Shaping a nanobody against bacterial D-Tyr-tRNA(Tyr) deacylase

The surface this nanobody covers combines helices, strands and short loops, with aliphatic side chains lying among charged ones. It belongs to bacterial D-Tyr-tRNA(Tyr) deacylase, and the sequence used here may be only part of that protein. Every structure and every change in binding below is computed, and none is measured.

Target sequence: MRAVIQRVAKAQVLVDGQVVSRISKGLLVLIGIGINDTIDTADYLVKKIVDLRIFEDSAGKMNLSIKDINGELLLVI

Starting nanobody: DVQLVESGGGLVQPGGSLRLSCAASGFTLSTYLIGWFRQAPGKEREFIGAIRESLDLRYYADSEQGRFTISRDNSKNTLYLQMNSLRPEDTAVYYCAKGHRYSIAGRHPENYNYWGQGTLVTVSS

This is the structural model for those sequences.
């Protein structure tokens, strides 16, 4: 299983021209699932992602997680 | 056969407390993003807070300033919204909602595909 994680100011998913999911500031997570992967495997990876310190604090250092900034997360499989 | 039923609304005095319930059927609460929203007359639905227990995620709108708490009872497949220090501006219809499969942590109504009927909370002397 591989993930691409992008910090975004906003993101959305459209199906047939309709917005079916939308976030403001947070993370867009693209997950590539292999034949042996399950939805439980994806949840395990997302649990690790929500604790990553990849947002800047007031001093400009990467000390904050998405939980710390009260951010949103959109998962694309 | 997914259903969400809110209850516990009513009349309460300013400064008072109220606990709303959201009973779920047709799915397991802990595996989806579940949100609380409210809608005052003439306004858009406003996000209050949400939980995704399987990911240990719980978050609230900044405007609530710690007055509201989301909790759950898995044995009853029920979510609660504890509201304290209520103000007249908290008067609204309160909704719980179940998120789309791909919505992990979102506060916009488009992220939710099933909604309850709502329960009215009136804060007045």
């Amino acid at each position: 299983m591989r993930a691409v994680i992008q910090r975004v100011a906003k993101a959305q998913v459209l199906v047939d021209g309709q917005v079916v999911s939308r976030i403001s500031k947070g993370l867009l997570v693209l997950i590539g699932i292999g034949i042996n992967d399950t939805i439980d495997t994806a949840d395990y990876l997302v649990k690790k992602i929500v604790d990553l310190r990849i947002f800047e604090d007031s001093a400009g250092k990467m000390n904050l997680s998405i939980k710390d900034i009260n951010g949103e997360l959109l998962l694309v499989i | 056969d997914v259903q969400l039923v809110e209850s516990g609304g009513g009349l309460v005095q300013p400064g008072g407390s109220l606990r709303l319930s959201c009973a779920a059927s047709g799915f397991t609460l802990s595996t989806y993003l579940i949100g609380w929203f409210r809608q005052a007359p003439g306004k858009e639905r406003e996000f209050i807070g949400a939980i995704r227990e399987s990911l240990d995620l719980r978050y609230y709108a900044d405007s609530e300033q710690g007055r509201f708490t989301i909790s759950r009872d898995n044995s009853k497949n029920t979510l609660y919204l504890q509201m304290n220090s209520l103000r007249p501006e908290d008067t609204a219809v309160y909704y719980c909602a179940k998120g789309h499969r791909y919505s992990i942590a979102g506060r916009h109504p488009e992220n939710y595909n099933y909604w309850g009927q709502g329960t009215l909370v009136t804060v007045s002397s």

Residues are numbered sequentially along each chain, not by an antibody scheme. All mutations are in the binder, whose recognition loops are called CDRs. Each mutant is made from the running best, and its mutations carry forward only if it improves on that design. At first the running best is the starting nanobody, which cannot be placed reliably on the target, so its contacts are unknown.

1. Problem: Say we engineer H108Y into CDR3. Is the prediction a gain, a loss, or no real change in binding? Solution: No real change, and the mutation is not kept. Tyr108 rests against the target's Arg22 and Ile23, but this contact alone seems insufficient to improve the design.

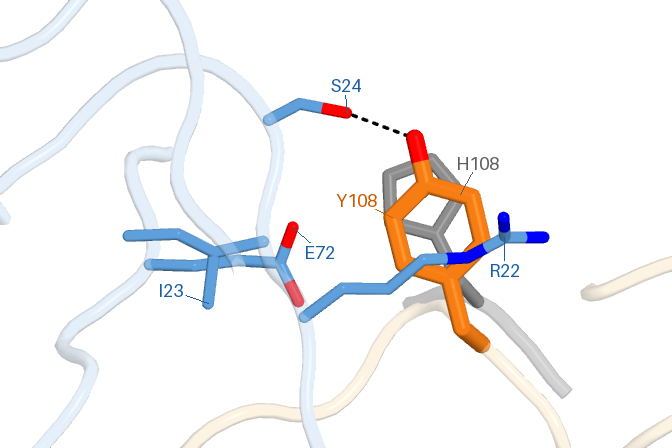
H108Y near target Arg22, Ile23, Ser24 and Glu72, with the old side chain gray, the new one orange and target residues blue. Dashes in these pictures mark polar contacts in a single prediction; some don't hold up in repeat predictions, and the text doesn't count them.

2. Problem: Does the CDR3 mutant N111P lose predicted affinity for the target? Solution: No, it is preserved, and the running best stands. Proline can stiffen a loop, but the binder's position remains uncertain.

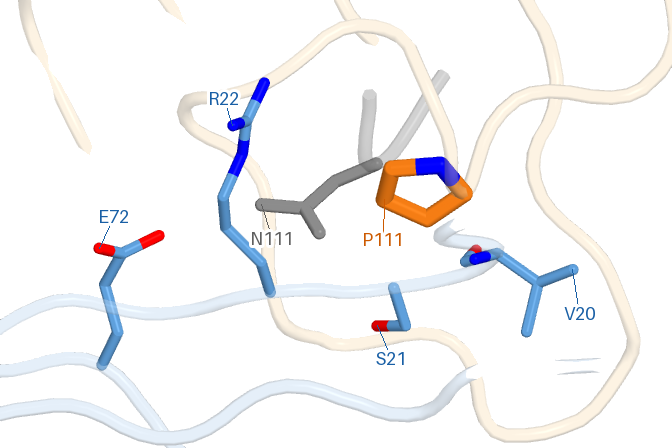
N111P with target Val20, Ser21, Arg22 and Glu72.

3. Problem: How do L55K in CDR2 and H100Y in CDR3 affect recognition of the target? Solution: Predicted recognition suffers, and both are dropped. With no dependable placement, contacts cannot explain the loss or assign it to either mutation.

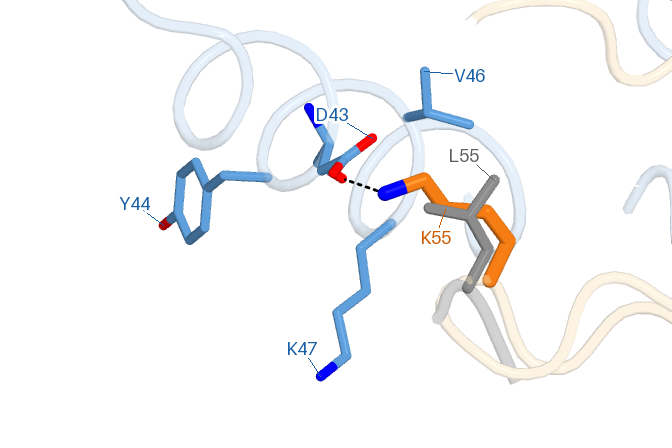
L55K with target Asp43, Tyr44, Val46 and Lys47.

4. Problem: Suppose we put R101K into CDR3. Gain, loss, or no real change? Solution: No real change in predicted binding, so Arg101 stays. The swap conserves the positive charge and leaves the binding mode unresolved.

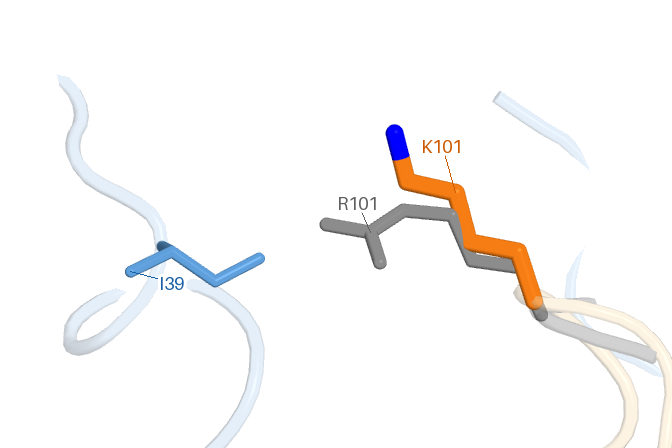
R101K beside target Ile39.

5. Problem: Does a mutant with H100S, R101L and H108Y, all in CDR3, lose affinity? Solution: No, modelled affinity holds level, and nothing carries forward. Ser100 finds no lasting partner, while Leu101 touches target Ile39. Tyr108 again meets target Arg22 and Ile23, and now hydrogen bonds to Ser24. Plausible contacts evidently need not add up to a better design.

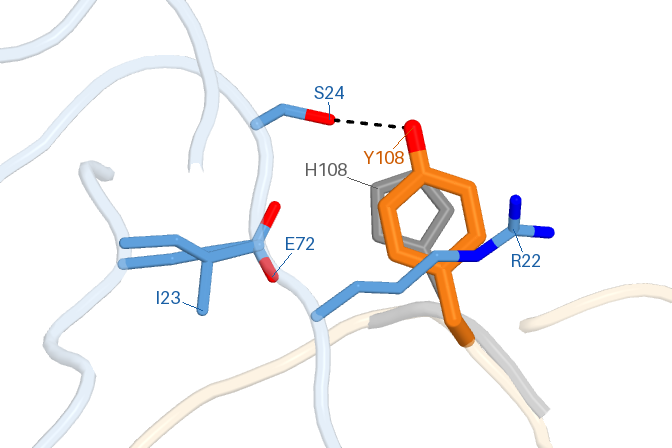
H108Y with target Arg22, Ile23, Ser24 and Glu72.

6. Problem: What do D56R and Y59W in CDR2 do to recognition? Solution: It looks essentially the same in the prediction, and neither is kept. Reversing a charge and enlarging a ring still leave the binder without a settled position.

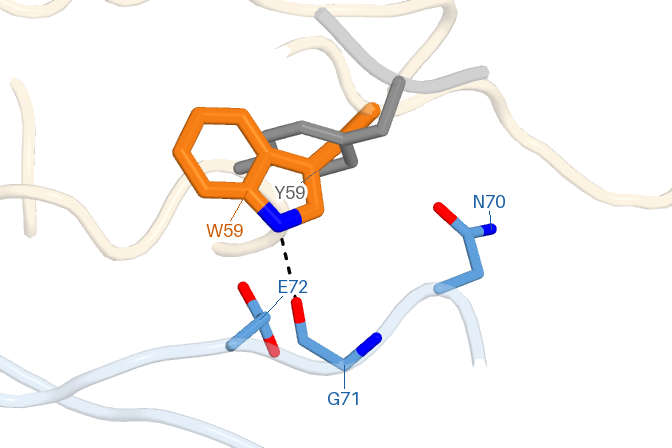
Y59W near target Asn70, Gly71 and Glu72.

7. Problem: Say we introduce R101S and Y102H into CDR3. Does binding rise, fall or hold? Solution: It is predicted to hold, so the running best is unchanged. Both side chains shrink, but the complex is too uncertain to tell what they touch.

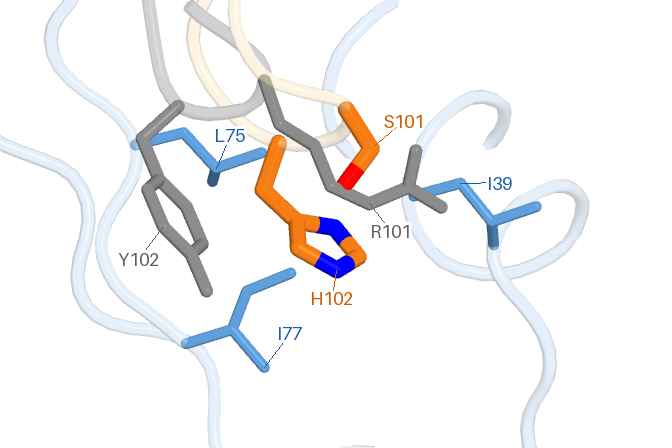
Y102H and R101S with target Ile39, Leu75 and Ile77.

8. Problem: Does pairing S54P in CDR2 with S103Y in CDR3 cost affinity? Solution: No, expected affinity is about the same, and the pair is set aside. The Pro54 backbone hydrogen bonds to target Lys47, and Tyr103 lies against target Ile39, Leu75 and Ile77. A ring suits such nonpolar neighbours, so the contacts do not explain the lack of gain.

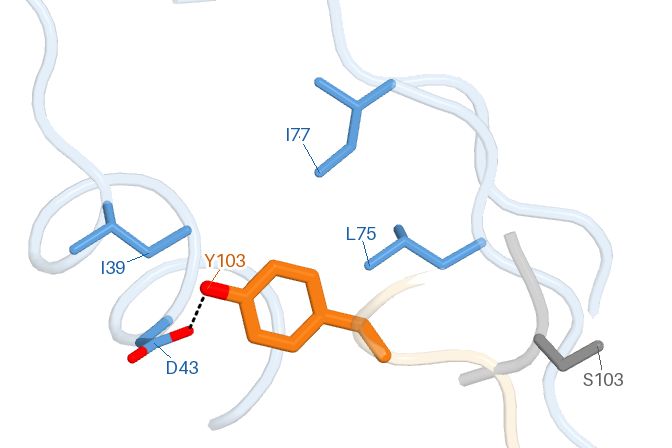
S103Y with target Ile39, Asp43, Leu75 and Ile77, the old binder laid onto the new pose.

9. Problem: How does recognition respond to R101F, R107H and N111L in CDR3? Solution: It is predicted to suffer, and the mutant is discarded. The loop loses positive charge and becomes more hydrophobic, but without a trustworthy structure the cause stays open.

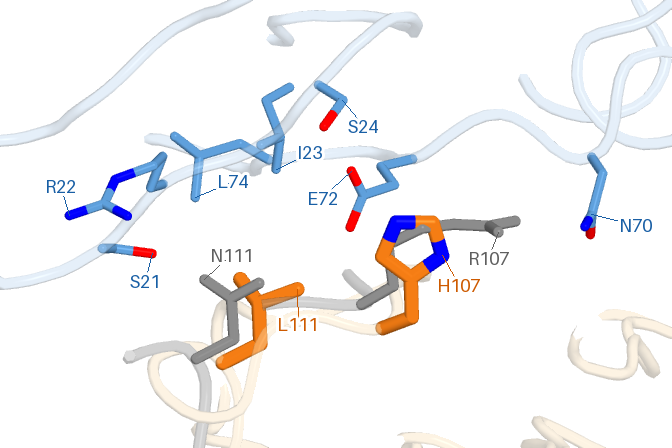
N111L and R107H near target Arg22, Ser24, Asn70 and Glu72.

10. Problem: Suppose CDR3 receives H108K and N111W. Gain, loss, or no real change? Solution: A loss in computed binding, so neither is retained. Again there are no reliable contacts to account for it.

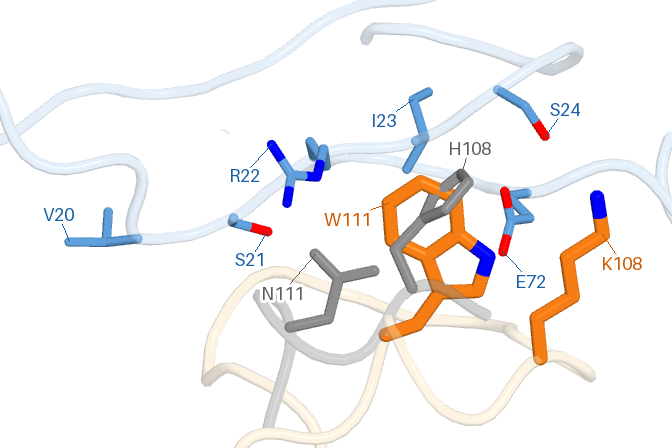
N111W and H108K near target Val20, Arg22, Ile23 and Glu72.

11. Problem: Does the CDR3 mutant carrying H100P, Y102L and H108Y lose affinity? Solution: No, it gains predicted affinity and becomes the running best. Leu102 nestles among target Ile39, Ala42, Asp43 and Leu75, a largely nonpolar patch suited to a branched hydrocarbon. Tyr108 lies against target Arg22 and Ile23 and hydrogen bonds to Ser24, while Pro100 has no consistent contact. Since H108Y alone makes little difference, the gain probably needs Leu102, a change in loop shape from Pro100, or the mutations acting together.

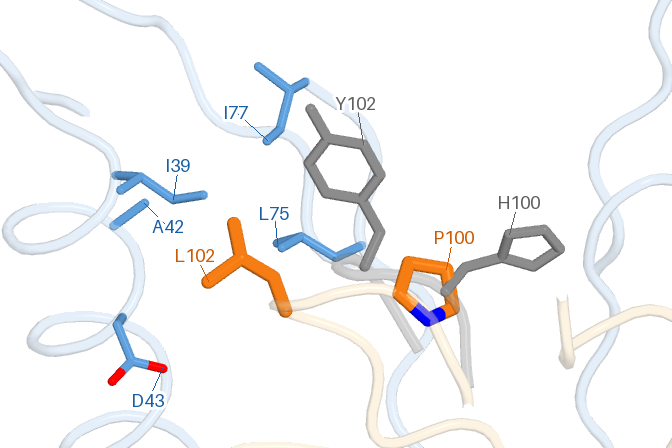
Y102L and H100P with target Ile39, Ala42, Asp43 and Leu75, the old binder laid onto the new pose.

12. Problem: In CDR3, Pro100 lacks a regular partner and Ile104 touches target Leu73. What is the effect of P100K and I104V on recognition? Solution: Predicted recognition improves, and both join the running best. Lys100 hydrogen bonds to the backbone of target Val20. Val104 still touches Leu73 and now forms a main-chain hydrogen bond with it. Lysine's reach may help, as may a closer approach to the target strand, but the two effects cannot be separated.

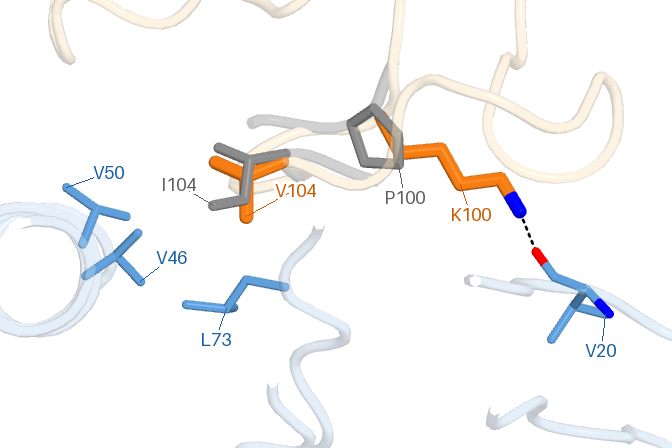
I104V and P100K with target Val20, Val46, Val50 and Leu73.

13. Problem: Gly106 in CDR3 hydrogen bonds through its backbone to target Glu72. Say we engineer G106V: gain, loss, or no real change? Solution: A large predicted gain, and the mutation carries forward. Val106 keeps the bond and adds side-chain contact with Glu72. Elsewhere, binder Ala105 pairs backbones with target Leu73, Arg101 forms a salt bridge with target Asp43, and Glu110 meets target Arg22. Binder Tyr59 loses its contact with Glu72, and Tyr60 its backbone bond to target Asn70. Valine is much less flexible than glycine, so it may hold the loop in a shape that fits the strand.

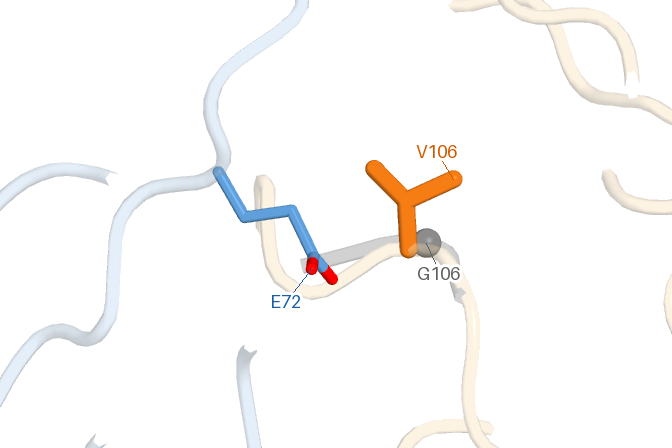
G106V beside target Glu72.

14. Problem: In CDR2, Leu57 touches target Lys67, while Tyr59 touches target Asn70 and bonds to the Gly71 backbone. In CDR3, Val104 contacts and pairs with target Leu73. Do L57E, Y59Q and V104W together cost affinity? Solution: No, predicted affinity is preserved, and the running best stands. Glu57 and Gln59 reproduce the old contacts. Trp104 keeps the backbone pairing but trades packing against Leu73 for contact with target Glu72 and a bond to the Gly71 backbone. Binder Arg101 loses its salt bridge. The gains and losses may simply cancel.

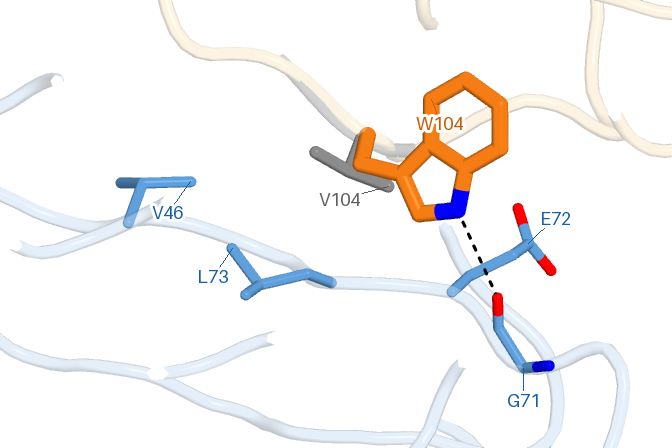
V104W with target Val46, Gly71, Glu72 and Leu73.

15. Problem: Binder Tyr59 sits against the target loop at Asn70 and Gly71. How does Y59R alone affect recognition? Solution: Modelled recognition looks essentially the same, so tyrosine stays. Arg59 touches Asn70 and bonds to the backbones of both loop residues. However, binder Leu57 loses target Lys67, and binder Arg107 loses its bond to the Asn70 backbone. The new arginine may merely take over a bond that another was supplying.

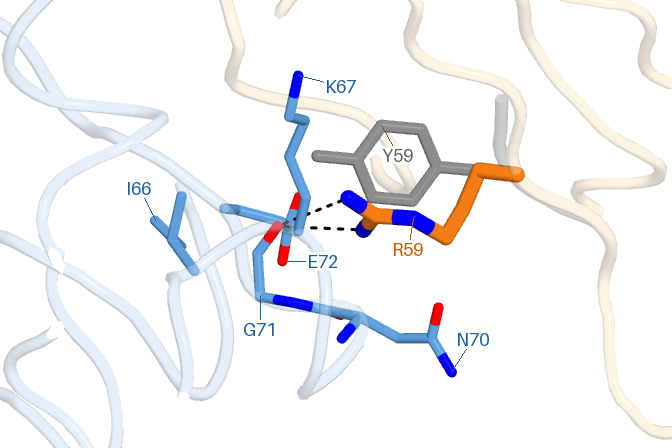
Y59R near target Lys67, Asn70, Gly71 and Glu72.

16. Problem: Asp56 in CDR2 only grazes target Lys67. If we make D56L, does binding rise, fall or hold? Solution: It is predicted to hold, and the mutation is not kept. Leu56 makes equally slight contact, which suggests that this position contributes little in this design.

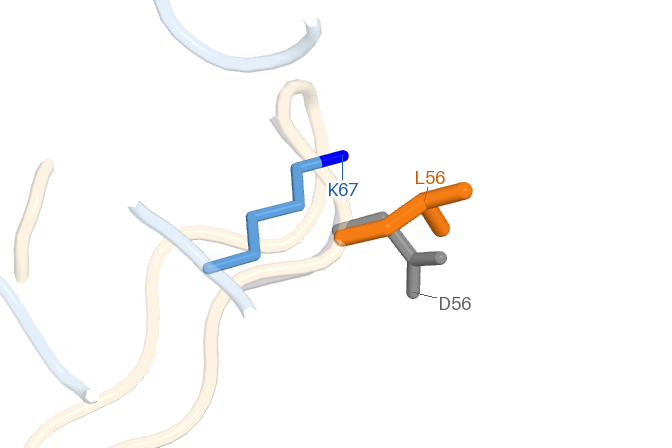
D56L beside target Lys67.

17. Problem: Leu55 in CDR2 rests on target Val46 and Lys47, and its backbone bonds to target Lys67. Does the L55Y mutant lose affinity? Solution: No, it gains predicted affinity and becomes the running best. Tyr55 retains those contacts, and also touches and hydrogen bonds to target Asp43. The ring probably preserves the nonpolar fit while the hydroxyl serves the carboxylate. The gain comes even though binder Arg101 gives up its salt bridge to Asp43.

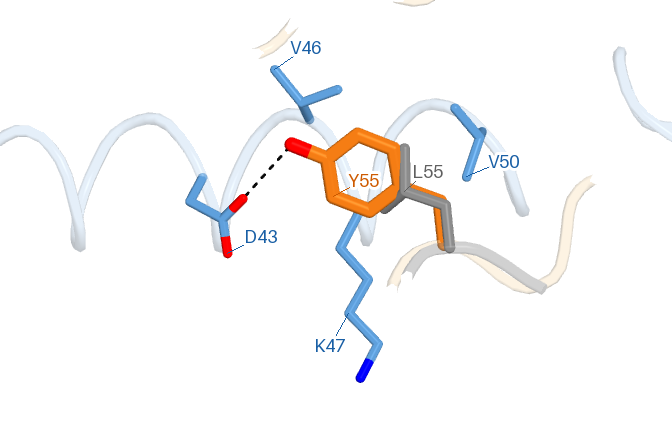
L55Y with target Asp43, Val46, Lys47 and Val50.

18. Problem: In CDR3, Arg101 touches target Ile39, Val104 lies along target Leu73, and Asn111 bonds to the backbone of target Arg22. What do R101W, V104F and N111A do to recognition? Solution: Predicted recognition suffers greatly, and all are rejected. Trp101 still touches Ile39, and Phe104 keeps the Leu73 contacts while adding target Val46 and Leu75. Ala111, however, cannot supply asparagine's side-chain bond. The binder also loses the salt bridge from Arg52 to target Asp43, the bond from Lys100 to target Val20, and the contact of Leu102 with Ile39. The rings may displace their neighbours while the loop loses an anchor. No single mutation can be blamed, and the even larger Trp104 is tolerated in mutant 14.

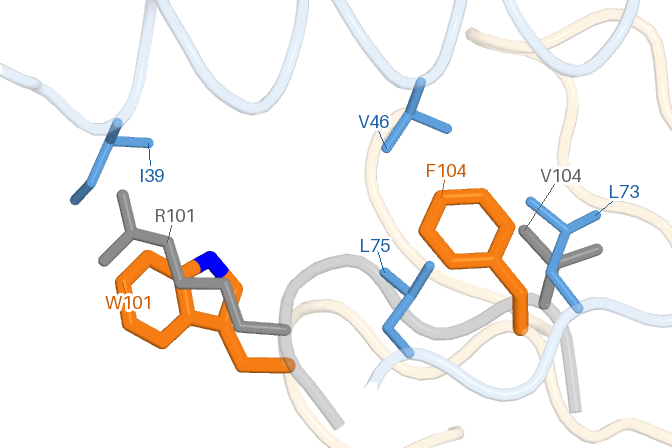
V104F and R101W with target Ile39, Val46, Leu73 and Leu75.

The overall best is mutant 17, which differs from the start by L55Y, H100K, Y102L, I104V, G106V and H108Y. It is predicted to bind far better than the starting nanobody, and its interface is modelled with confidence.

Final sequence: DVQLVESGGGLVQPGGSLRLSCAASGFTLSTYLIGWFRQAPGKEREFIGAIRESYDLRYYADSEQGRFTISRDNSKNTLYLQMNSLRPEDTAVYYCAKGKRLSVAVRYPENYNYWGQGTLVTVSS

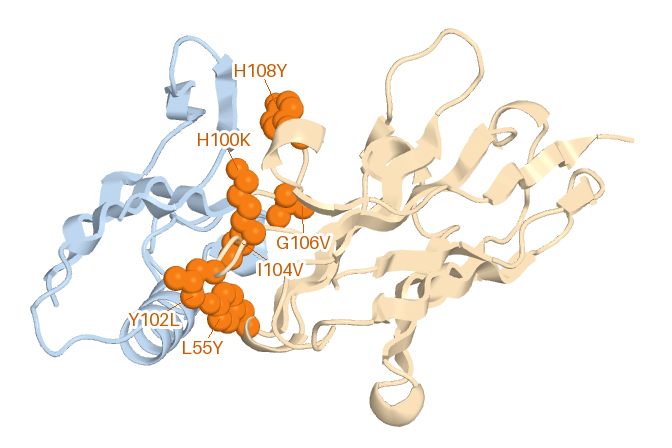
The whole final complex, with the target pale blue, the binder pale orange and side chains that differ from the start as orange spheres.

The predictions favor a CDR3 that lies along the target strand at Glu72 and Leu73. Binder Val104 and Ala105 pair with the Leu73 backbone, and Arg107 forms a salt bridge with Glu72. Valine in place of glycine at 106 gives the largest predicted gain from a single mutation. Around this core, the favored design has an aliphatic Leu102 in the patch formed by target Ile39, Ala42 and Leu75, and an aromatic, hydrogen-bonding Tyr108 at target Arg22 to Ser24. Polar Lys100 and Asn111 reach the target backbone at Val20 and Arg22, although support for these surrounding choices comes from combined mutations.

In CDR2, the predictions favor tyrosine at 55, offering a ring to target Val46 and Lys47 and a hydroxyl to Asp43, which also pairs with binder Arg52. Positions 56, 57 and 59 appear more tolerant, even though Asp56 forms a salt bridge with target Lys67 in the final model. The main thing to avoid is combining large rings at 101 and 104 with removal of the polar side chain at 111. In these predictions, extra hydrophobic contact does not appear to repay the hydrogen bonds and salt bridge lost along with it.